# Mutational analysis of a nanobody against the Actinomycetes mini-circle protein

The target was the mini-circle protein from Actinomycetes: MTSSGNRALAVLATDERTQLEAFLDEYRQRADDALDGLTEEQARRSLVPSRTTLLGLVKHLTFVERVWFGEVVTGTPRTAFGLPAASEDSFLLDDGDTVASVLAAHRDACAASRAAVAGRALDDVLTGHRFGAMTLRWIHLHCLREFAQHAGHADILREQVVTPNHLT

The starting nanobody, numbered sequentially along its chain, was: EVQLVESGGGLVQAGGSLRLSCAASGFTFSEYNLYWYRQAPGKEREWVAAITSLDGTLYADSVKGRFTISRDNSKNTVYLQMNSLKPEDTAVYYCNVRKIYNMDIVEEYWGQGTQVTVSS

Computed backbone of the complex, before any changes:
């Protein structure tokens, strides 16, 4: 059992900041786990009409980290990491993308996010997003819902790529 | 047709007060986030205050404790009460409204601005 495997349960009675960060870190680990043991073909497999793939989901979550905890909180533009302007384009796969490279980029983004928020309070106001002023608390909640929703998508897609359904 | 009209600007001595108003016609405010921005000569426009559709308020650090944003949905009007004014508050003040739906800005309107000048 890794230290992140019980993070949400370890914080049942702690303060709000500690709880939010434990929940985020638990889902950050689930993004890594979504690609565990997959071949490159399985990670890239298209199973739905949209651009959504398992590899694309982890690329998208990297985009979420770099936009919300990076660009909005620190001012570091997403273009420093070659990331697109539009959220829907963050799912696109490049020929050079691999499971290893996408996981490494995701882990780097998560580490940068933790560093970016370490000295800030949840009530701090950020103005770098086109929606206007928002609190760091809202950014945490928004990213948490992004991670949880896409973890659910990843669970279903992974089930289909590791256990093909021919008759049900 | 949709319009936003700011009023209440003018010349005031440092330490004084002004109340800005922004009245809307052609739509109702109830689902909108409402904002005040300002732009001093030669500077970029900066955010001053916000009031959300659920009446949450946020302020820039430079004005917190001195300015109060409020709204009256029955009059389709947002207000900015500006107290303890400083020469640094001299700017054109703009009203802005945004409706956000499904993580997109689906409607956005700007007023024409009202000048606030604070003399020392």
């Amino acid at each position: 059992m890794t230290s992140s495997g019980n993070r949400a349960l370890a914080v049942l009675a702690t303060d709000e900041r500690t709880q939010l960060e434990a929940f985020l870190d638990e889902y950050r680990q689930r993004a890594d786990d979504a690609l565990d043991g997959l071949t490159e073909e399985q990670a890239r497999r298209s199973l739905v009409p949209s651009r959504t793939t398992l590899l694309g989901l982890v690329k998208h979550l990297t985009f979420v980290e770099r936009v919300w905890f990076g660009e909005v909180v620190t001012g570091t533009p997403r273009t420093a990491f070659g990331l697109p302007a539009a959220s829907e384009d963050s799912f696109l796969l490049d020929d050079g993308d691999t499971v290893a490279s996408v996981l490494a980029a995701h882990r780097d983004a998560c580490a940068a996010s933790r560093a970016a928020v370490a000295g800030r309070a949840l009530d701090d106001v950020l103005t770098g997003h086109r929606f206007g002023a928002m609190t760091l608390r809202w950014i945490h909640l928004h990213c948490l819902r992004e991670f949880a929703q896409h973890a659910g998508h990843a669970d279903i897609l992974r089930e289909q790529v590791v256990t093909p359904n021919h008759l049900t | 047709e949709v319009q936003l009209v700011e009023s209440g600007g003018g010349l005031v001595q440092a330490g004084g007060s002004l109340r800005l108003s922004c009245a809307a016609s052609g739509f109702t405010f109830s689902e909108y986030n409402l904002y005040w921005y300002r732009q001093a000569p030669g500077k970029e426009r900066e955010w001053v205050a916000a009031i959300t559709s659920l009446d949450g308020t946020l302020y820039a650090d430079s004005v917190k404790g001195r300015f109060t944003i409020s709204r009256d949905n029955s009059k389709n009007t947002v207000y900015l009460q500006m107290n303890s004014l400083k020469p640094e508050d001299t700017a054109v003040y703009y009203c802005n409204v945004r409706k956000i739906y499904n993580m997109d800005i689906v409607e956005e309107y700007w007023g024409q601005g009202t000048q606030v000048t604070v003399s020392s």

All structures and outcomes described here were computed, and none was measured in an experiment.

## The CDR residues around target F131

The first mutant combined L58->Y in CDR2 with R98->L and I105->Q in CDR3, and was predicted to impair binding severely. In the starting design, binder L58 lay against target A133, R98 hydrogen-bonded to the backbone of target F131, and I105 touched target R130 and F131. A leucine side chain cannot make that hydrogen bond, but the mutant could not be placed reliably, leaving its contacts unknown. The starting design remained the incumbent.

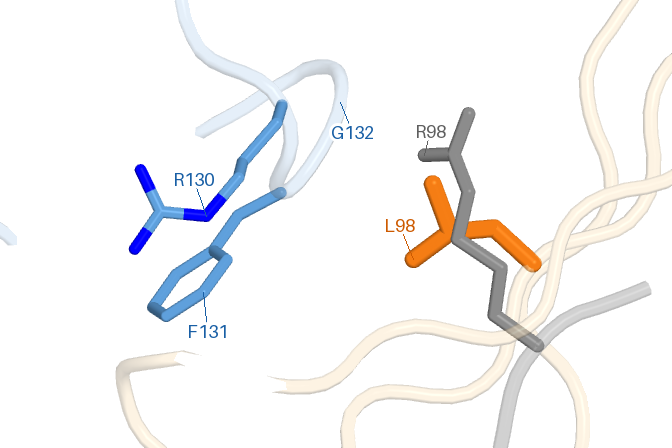
Binder R98->L beside target R130, F131 and G132, with the old side chain gray, the new one orange and target residues blue. The close-ups each come from a single predicted structure, whose polar contacts are dashed; some don't hold up in repeat predictions, and the text doesn't count them.

Pairing Y35->L in CDR1 with R98->W was strongly disfavored by the calculation. Both original residues had hydrogen-bonded to the backbone of target F131. No dependable complex emerged, possibly because the hydrophobic replacements left that backbone without its polar partners.

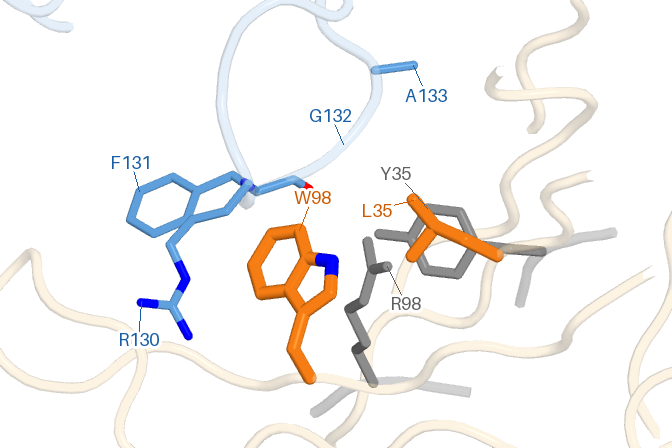
Binder R98->W and Y35->L with target R130, F131, G132 and A133.

Y35->R, together with I100->Y in CDR3, was predicted to diminish binding greatly. Binder Y35 had engaged the backbone of target F131, while I100 rested against the same residue. The mutant's orientation was unresolved, though a new charge and a bulkier ring may have fitted this compact site poorly.

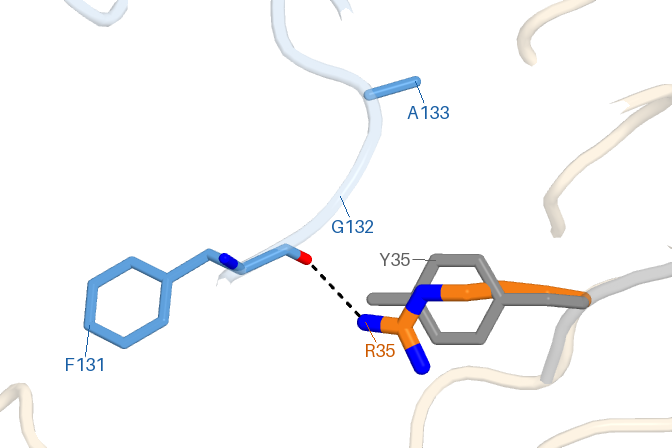
Binder Y35->R with target F131, G132 and A133.

## CDR3 and the surroundings of target R130

The calculation heavily disfavored the CDR3 pair I100->R and D104->Y. These mutations replaced a hydrophobic neighbor of target F131 and the acid that had formed a salt bridge with target R130. No trustworthy pose was found, but making the loop more positive beside a target arginine was a plausible liability.

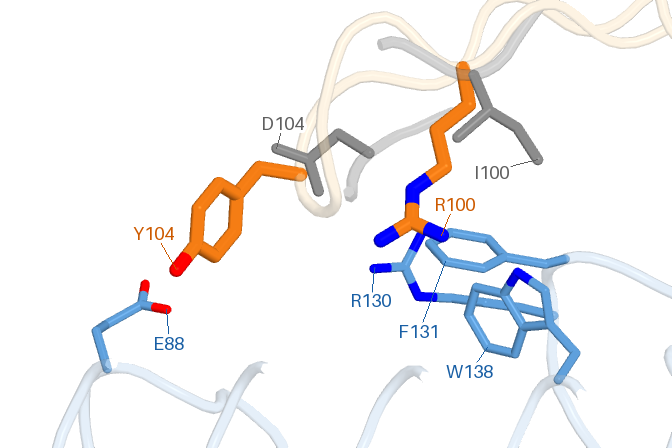
Binder D104->Y and I100->R, laid onto the incumbent's pose, with target E88, R130, F131 and W138.

Y35->L with D104->E was predicted to impair binding sharply. Glutamate retained the charge that had paired with target R130, whereas leucine lacked the hydroxyl that had bonded to the backbone of target F131. The loss of tyrosine was chemically the larger change, but without a reliable structure or a single mutation, neither could be blamed alone.

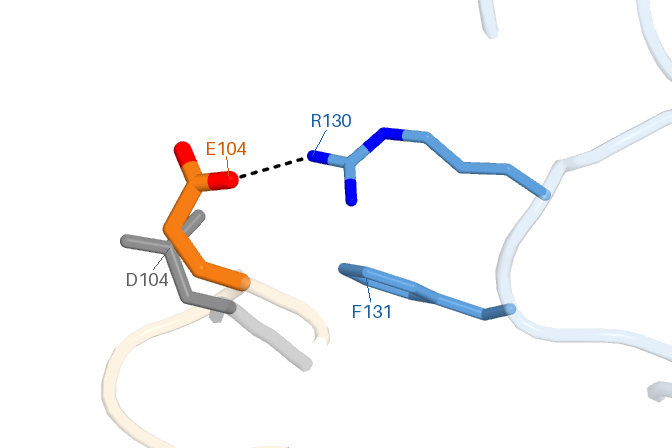
Binder D104->E with target R130 and F131.

M103->W and D104->E, both in CDR3, were predicted to improve binding, and this mutant became the incumbent. Binder W103 kept methionine's contacts with target F131 and H142, along with its backbone hydrogen bond to target R130, and also reached target W68 and W138. Binder E104 lost the salt bridge and only grazed target R130 and F131, while binder L58 gained contact with target V125. Broader aromatic packing may have offset the lost ion pair.

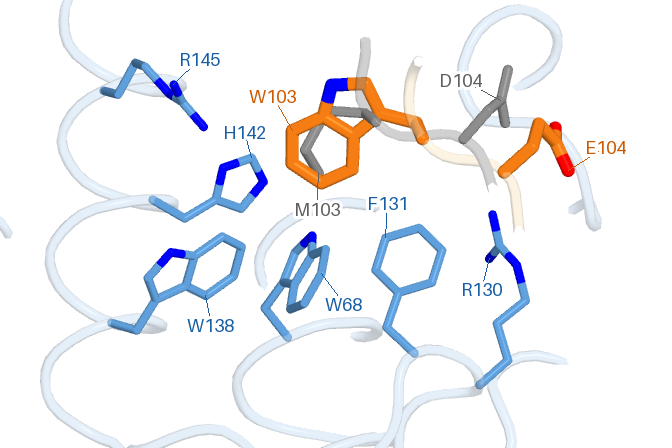
Binder M103->W and D104->E with target W68, R130, F131, W138, H142 and R145.

## The patch at target A133 and the aromatic cluster

L58->K with E104->T was strongly disfavored relative to the new incumbent. Binder L58 had covered target V125, A133 and M134, whereas E104 had made only glancing contact. The model found no convincing arrangement, perhaps because a charged lysine suited that nonpolar patch poorly.

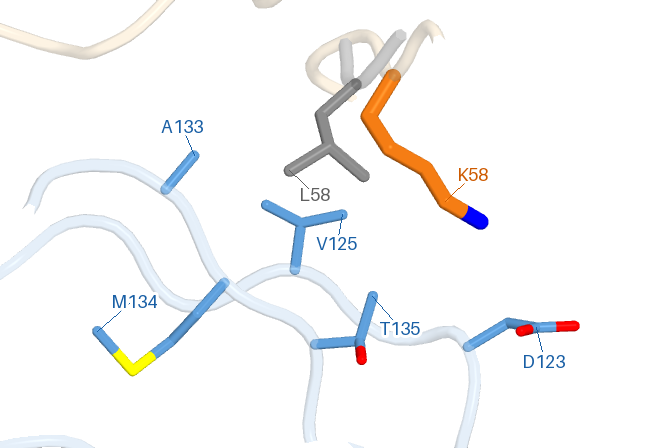
Binder L58->K with target D123, V125, A133, M134 and T135.

Introducing I100->M and W103->Q was predicted to diminish binding drastically. Both original residues had touched target F131, and the tryptophan had also met target W68, W138 and H142. The new contacts could not be established, but a polar glutamine was presumably a poor substitute among those rings.

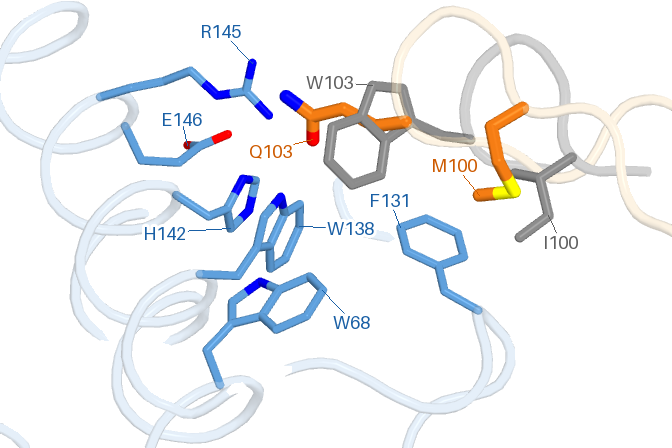
Binder W103->Q and I100->M with target W68, F131, W138, H142, R145 and E146.

The calculation favored the combination of Y35->F, E104->D and I105->T, and all three were carried forward. Binder F35 gave up tyrosine's hydrogen bond and lay against target G132 and A133, whose small size can let a ring approach the backbone. Binder D104 restored the salt bridge to target R130, while T105 kept none of isoleucine's steady contacts. Binder R98 now bonded to the backbone of target R130 and touched target G132, and binder V106 met target R130. The gain could not be assigned to any one mutation.

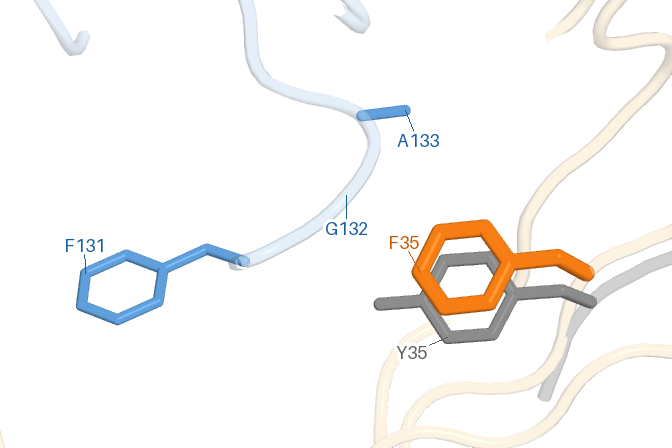
Binder Y35->F with target F131, G132 and A133.

N102->S and the reversion W103->M, both in CDR3, were predicted to boost binding, giving a new incumbent. Binder residue 102 only brushed target F131 before and after. Methionine kept the backbone hydrogen bond to target R130 and the packing against target F131 and H142, but relinquished target W68, W138 and R145. Binder D104 gained contact with target S87. These contacts did not clearly explain the gain, although they suggested that tryptophan's reach was dispensable in this background.

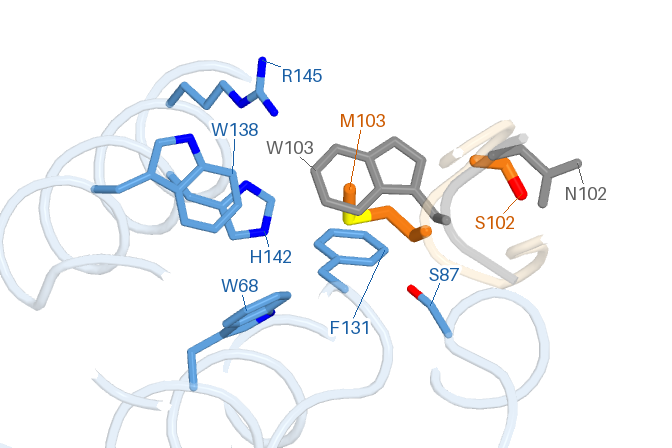
Binder W103->M and N102->S with target W68, S87, F131, W138, H142 and R145.

A mutant carrying F35->P, L58->G and M103->L was predicted to impair binding profoundly. In the incumbent, these positions together had covered target V125, F131 to M134, and H142. No credible pose was obtained. Proline and glycine removed much of the packing surface and may also have disturbed the nanobody's backbone, so the effect of leucine remained unknown.

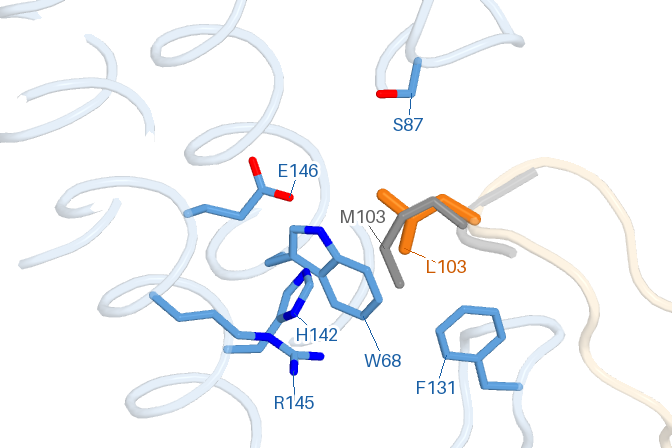
Binder M103->L with target W68, S87, F131, H142, R145 and E146.

L58->H combined with R98->Q was heavily disfavored. Leucine had rested on target V125, A133 and M134, and arginine had bonded to the backbone of target R130. The mutant's placement was uncertain, but histidine may have been too polar for the patch, or glutamine too short to reach the backbone.

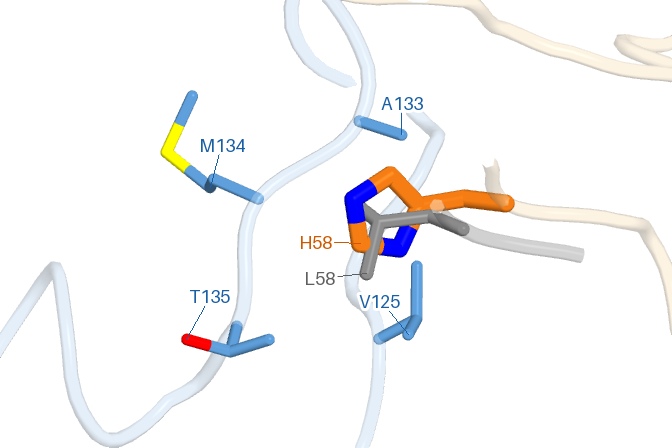
Binder L58->H with target V125, A133, M134 and T135.

## The target loops bearing S87 and R130

F35->Y, D55->G in CDR2, and S102->G were together predicted to leave binding essentially unchanged, and the incumbent was retained. Binder Y35 recovered its hydrogen bond to the backbone of target F131 and still touched target G132. In both designs, binder residue 55 made no lasting contact and residue 102 merely skimmed target F131. A close approach of like charges between binder D104 and target E88 disappeared, without net benefit.

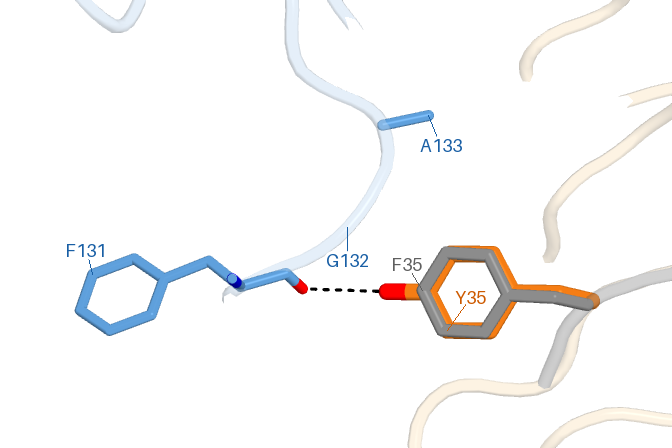
Binder F35->Y with target F131, G132 and A133.

F35->Y with D104->P was predicted to diminish binding markedly. Tyrosine made the same contacts as in the preceding mutant, which pointed to proline as the likelier cause. Binder D104 had formed a salt bridge with target R130, touched target A86 and S87, and hydrogen-bonded to the latter's backbone. Proline contacted only target R130, through packing and a backbone hydrogen bond, while binder M103 lost its own backbone bond to that residue. The aspartate thus appeared valuable as a link between two target loops.

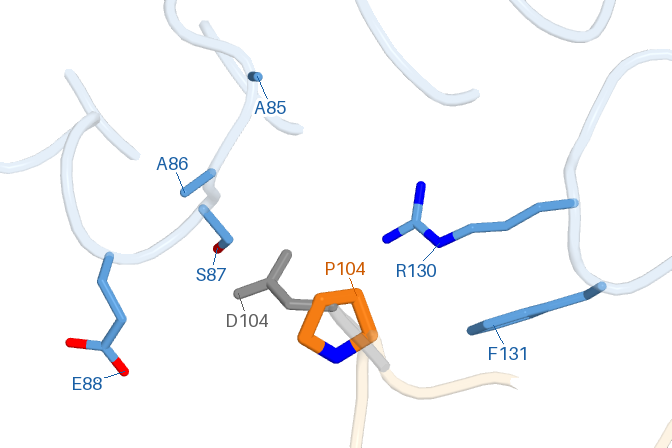
Binder D104->P with target A85, A86, S87, E88, R130 and F131.

The calculation strongly disfavored A50->Y in CDR2 combined with I100->V and S102->R. Binder A50 and S102 had lightly touched target A133 and F131, respectively, and I100 had packed against the latter. With no reliable complex to inspect, crowding by the larger residues and reduced packing by valine remained conjectures.

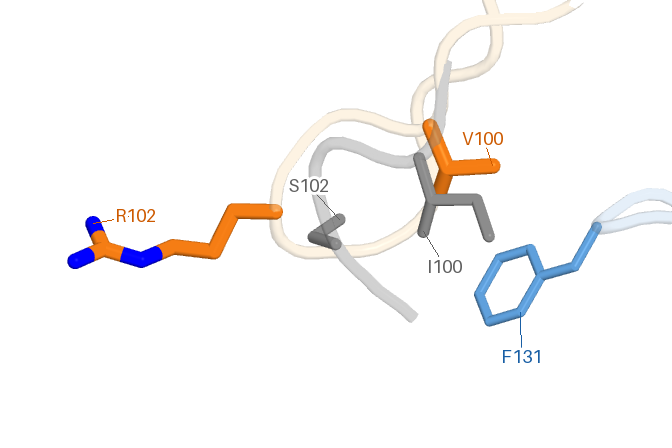
Binder I100->V and S102->R with target F131.

R98->Y with D104->K was predicted to impair binding severely. Both original residues had held target R130, one by its backbone and the other by its charge. The mutant had no well-defined pose, but lysine would be expected to repel the arginine that aspartate had attracted.

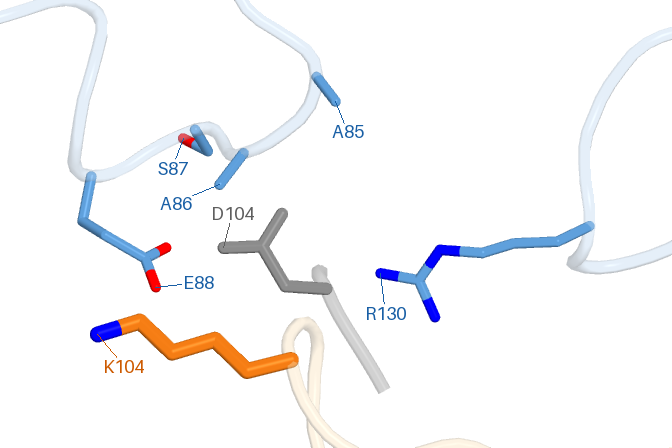
Binder D104->K with target A85, A86, S87, E88 and R130.

## The interface as a whole

The best design was the incumbent established by N102->S and W103->M. It differed from the start only by Y35->F, N102->S and I105->T, yet was predicted to bind far better, with a confidently modelled interface.

Its sequence was: EVQLVESGGGLVQAGGSLRLSCAASGFTFSEYNLFWYRQAPGKEREWVAAITSLDGTLYADSVKGRFTISRDNSKNTVYLQMNSLKPEDTAVYYCNVRKIYSMDTVEEYWGQGTQVTVSS

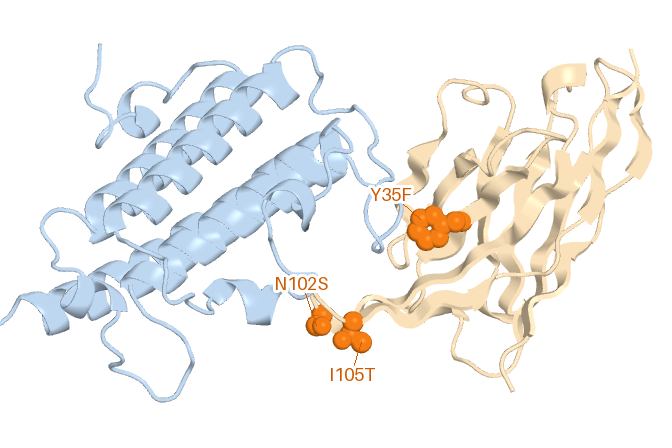
The final complex, with the target pale blue, the binder pale orange and side chains that differ from the start as orange spheres.

The predictions favored a binder that surrounded the target loop from R130 to M134. Binder F35 supplied a ring against target G132 and A133, and tyrosine also appeared acceptable there. Framework W47, which was never varied, and hydrophobic L58 covered the patch around target V125 and A133. In CDR3, the calculation favored arginine at 98 for bonding to the target backbone, isoleucine at 100 against target F131, and methionine or, in one background, tryptophan at 103 against target F131 and H142. Binder V106 added packing against target R130 and F131. Aspartate at 104 linked target R130 and S87, although glutamate was tolerated alongside binder W103. Small polar residues sufficed at binder positions 102 and 105.

The predictions disfavored mutants that removed the ring at binder position 35, replaced L58, R98 or I100, put glutamine or leucine at 103, or lost the acid at 104. Because every mutant carried several mutations, these preferences remained inferences from combinations.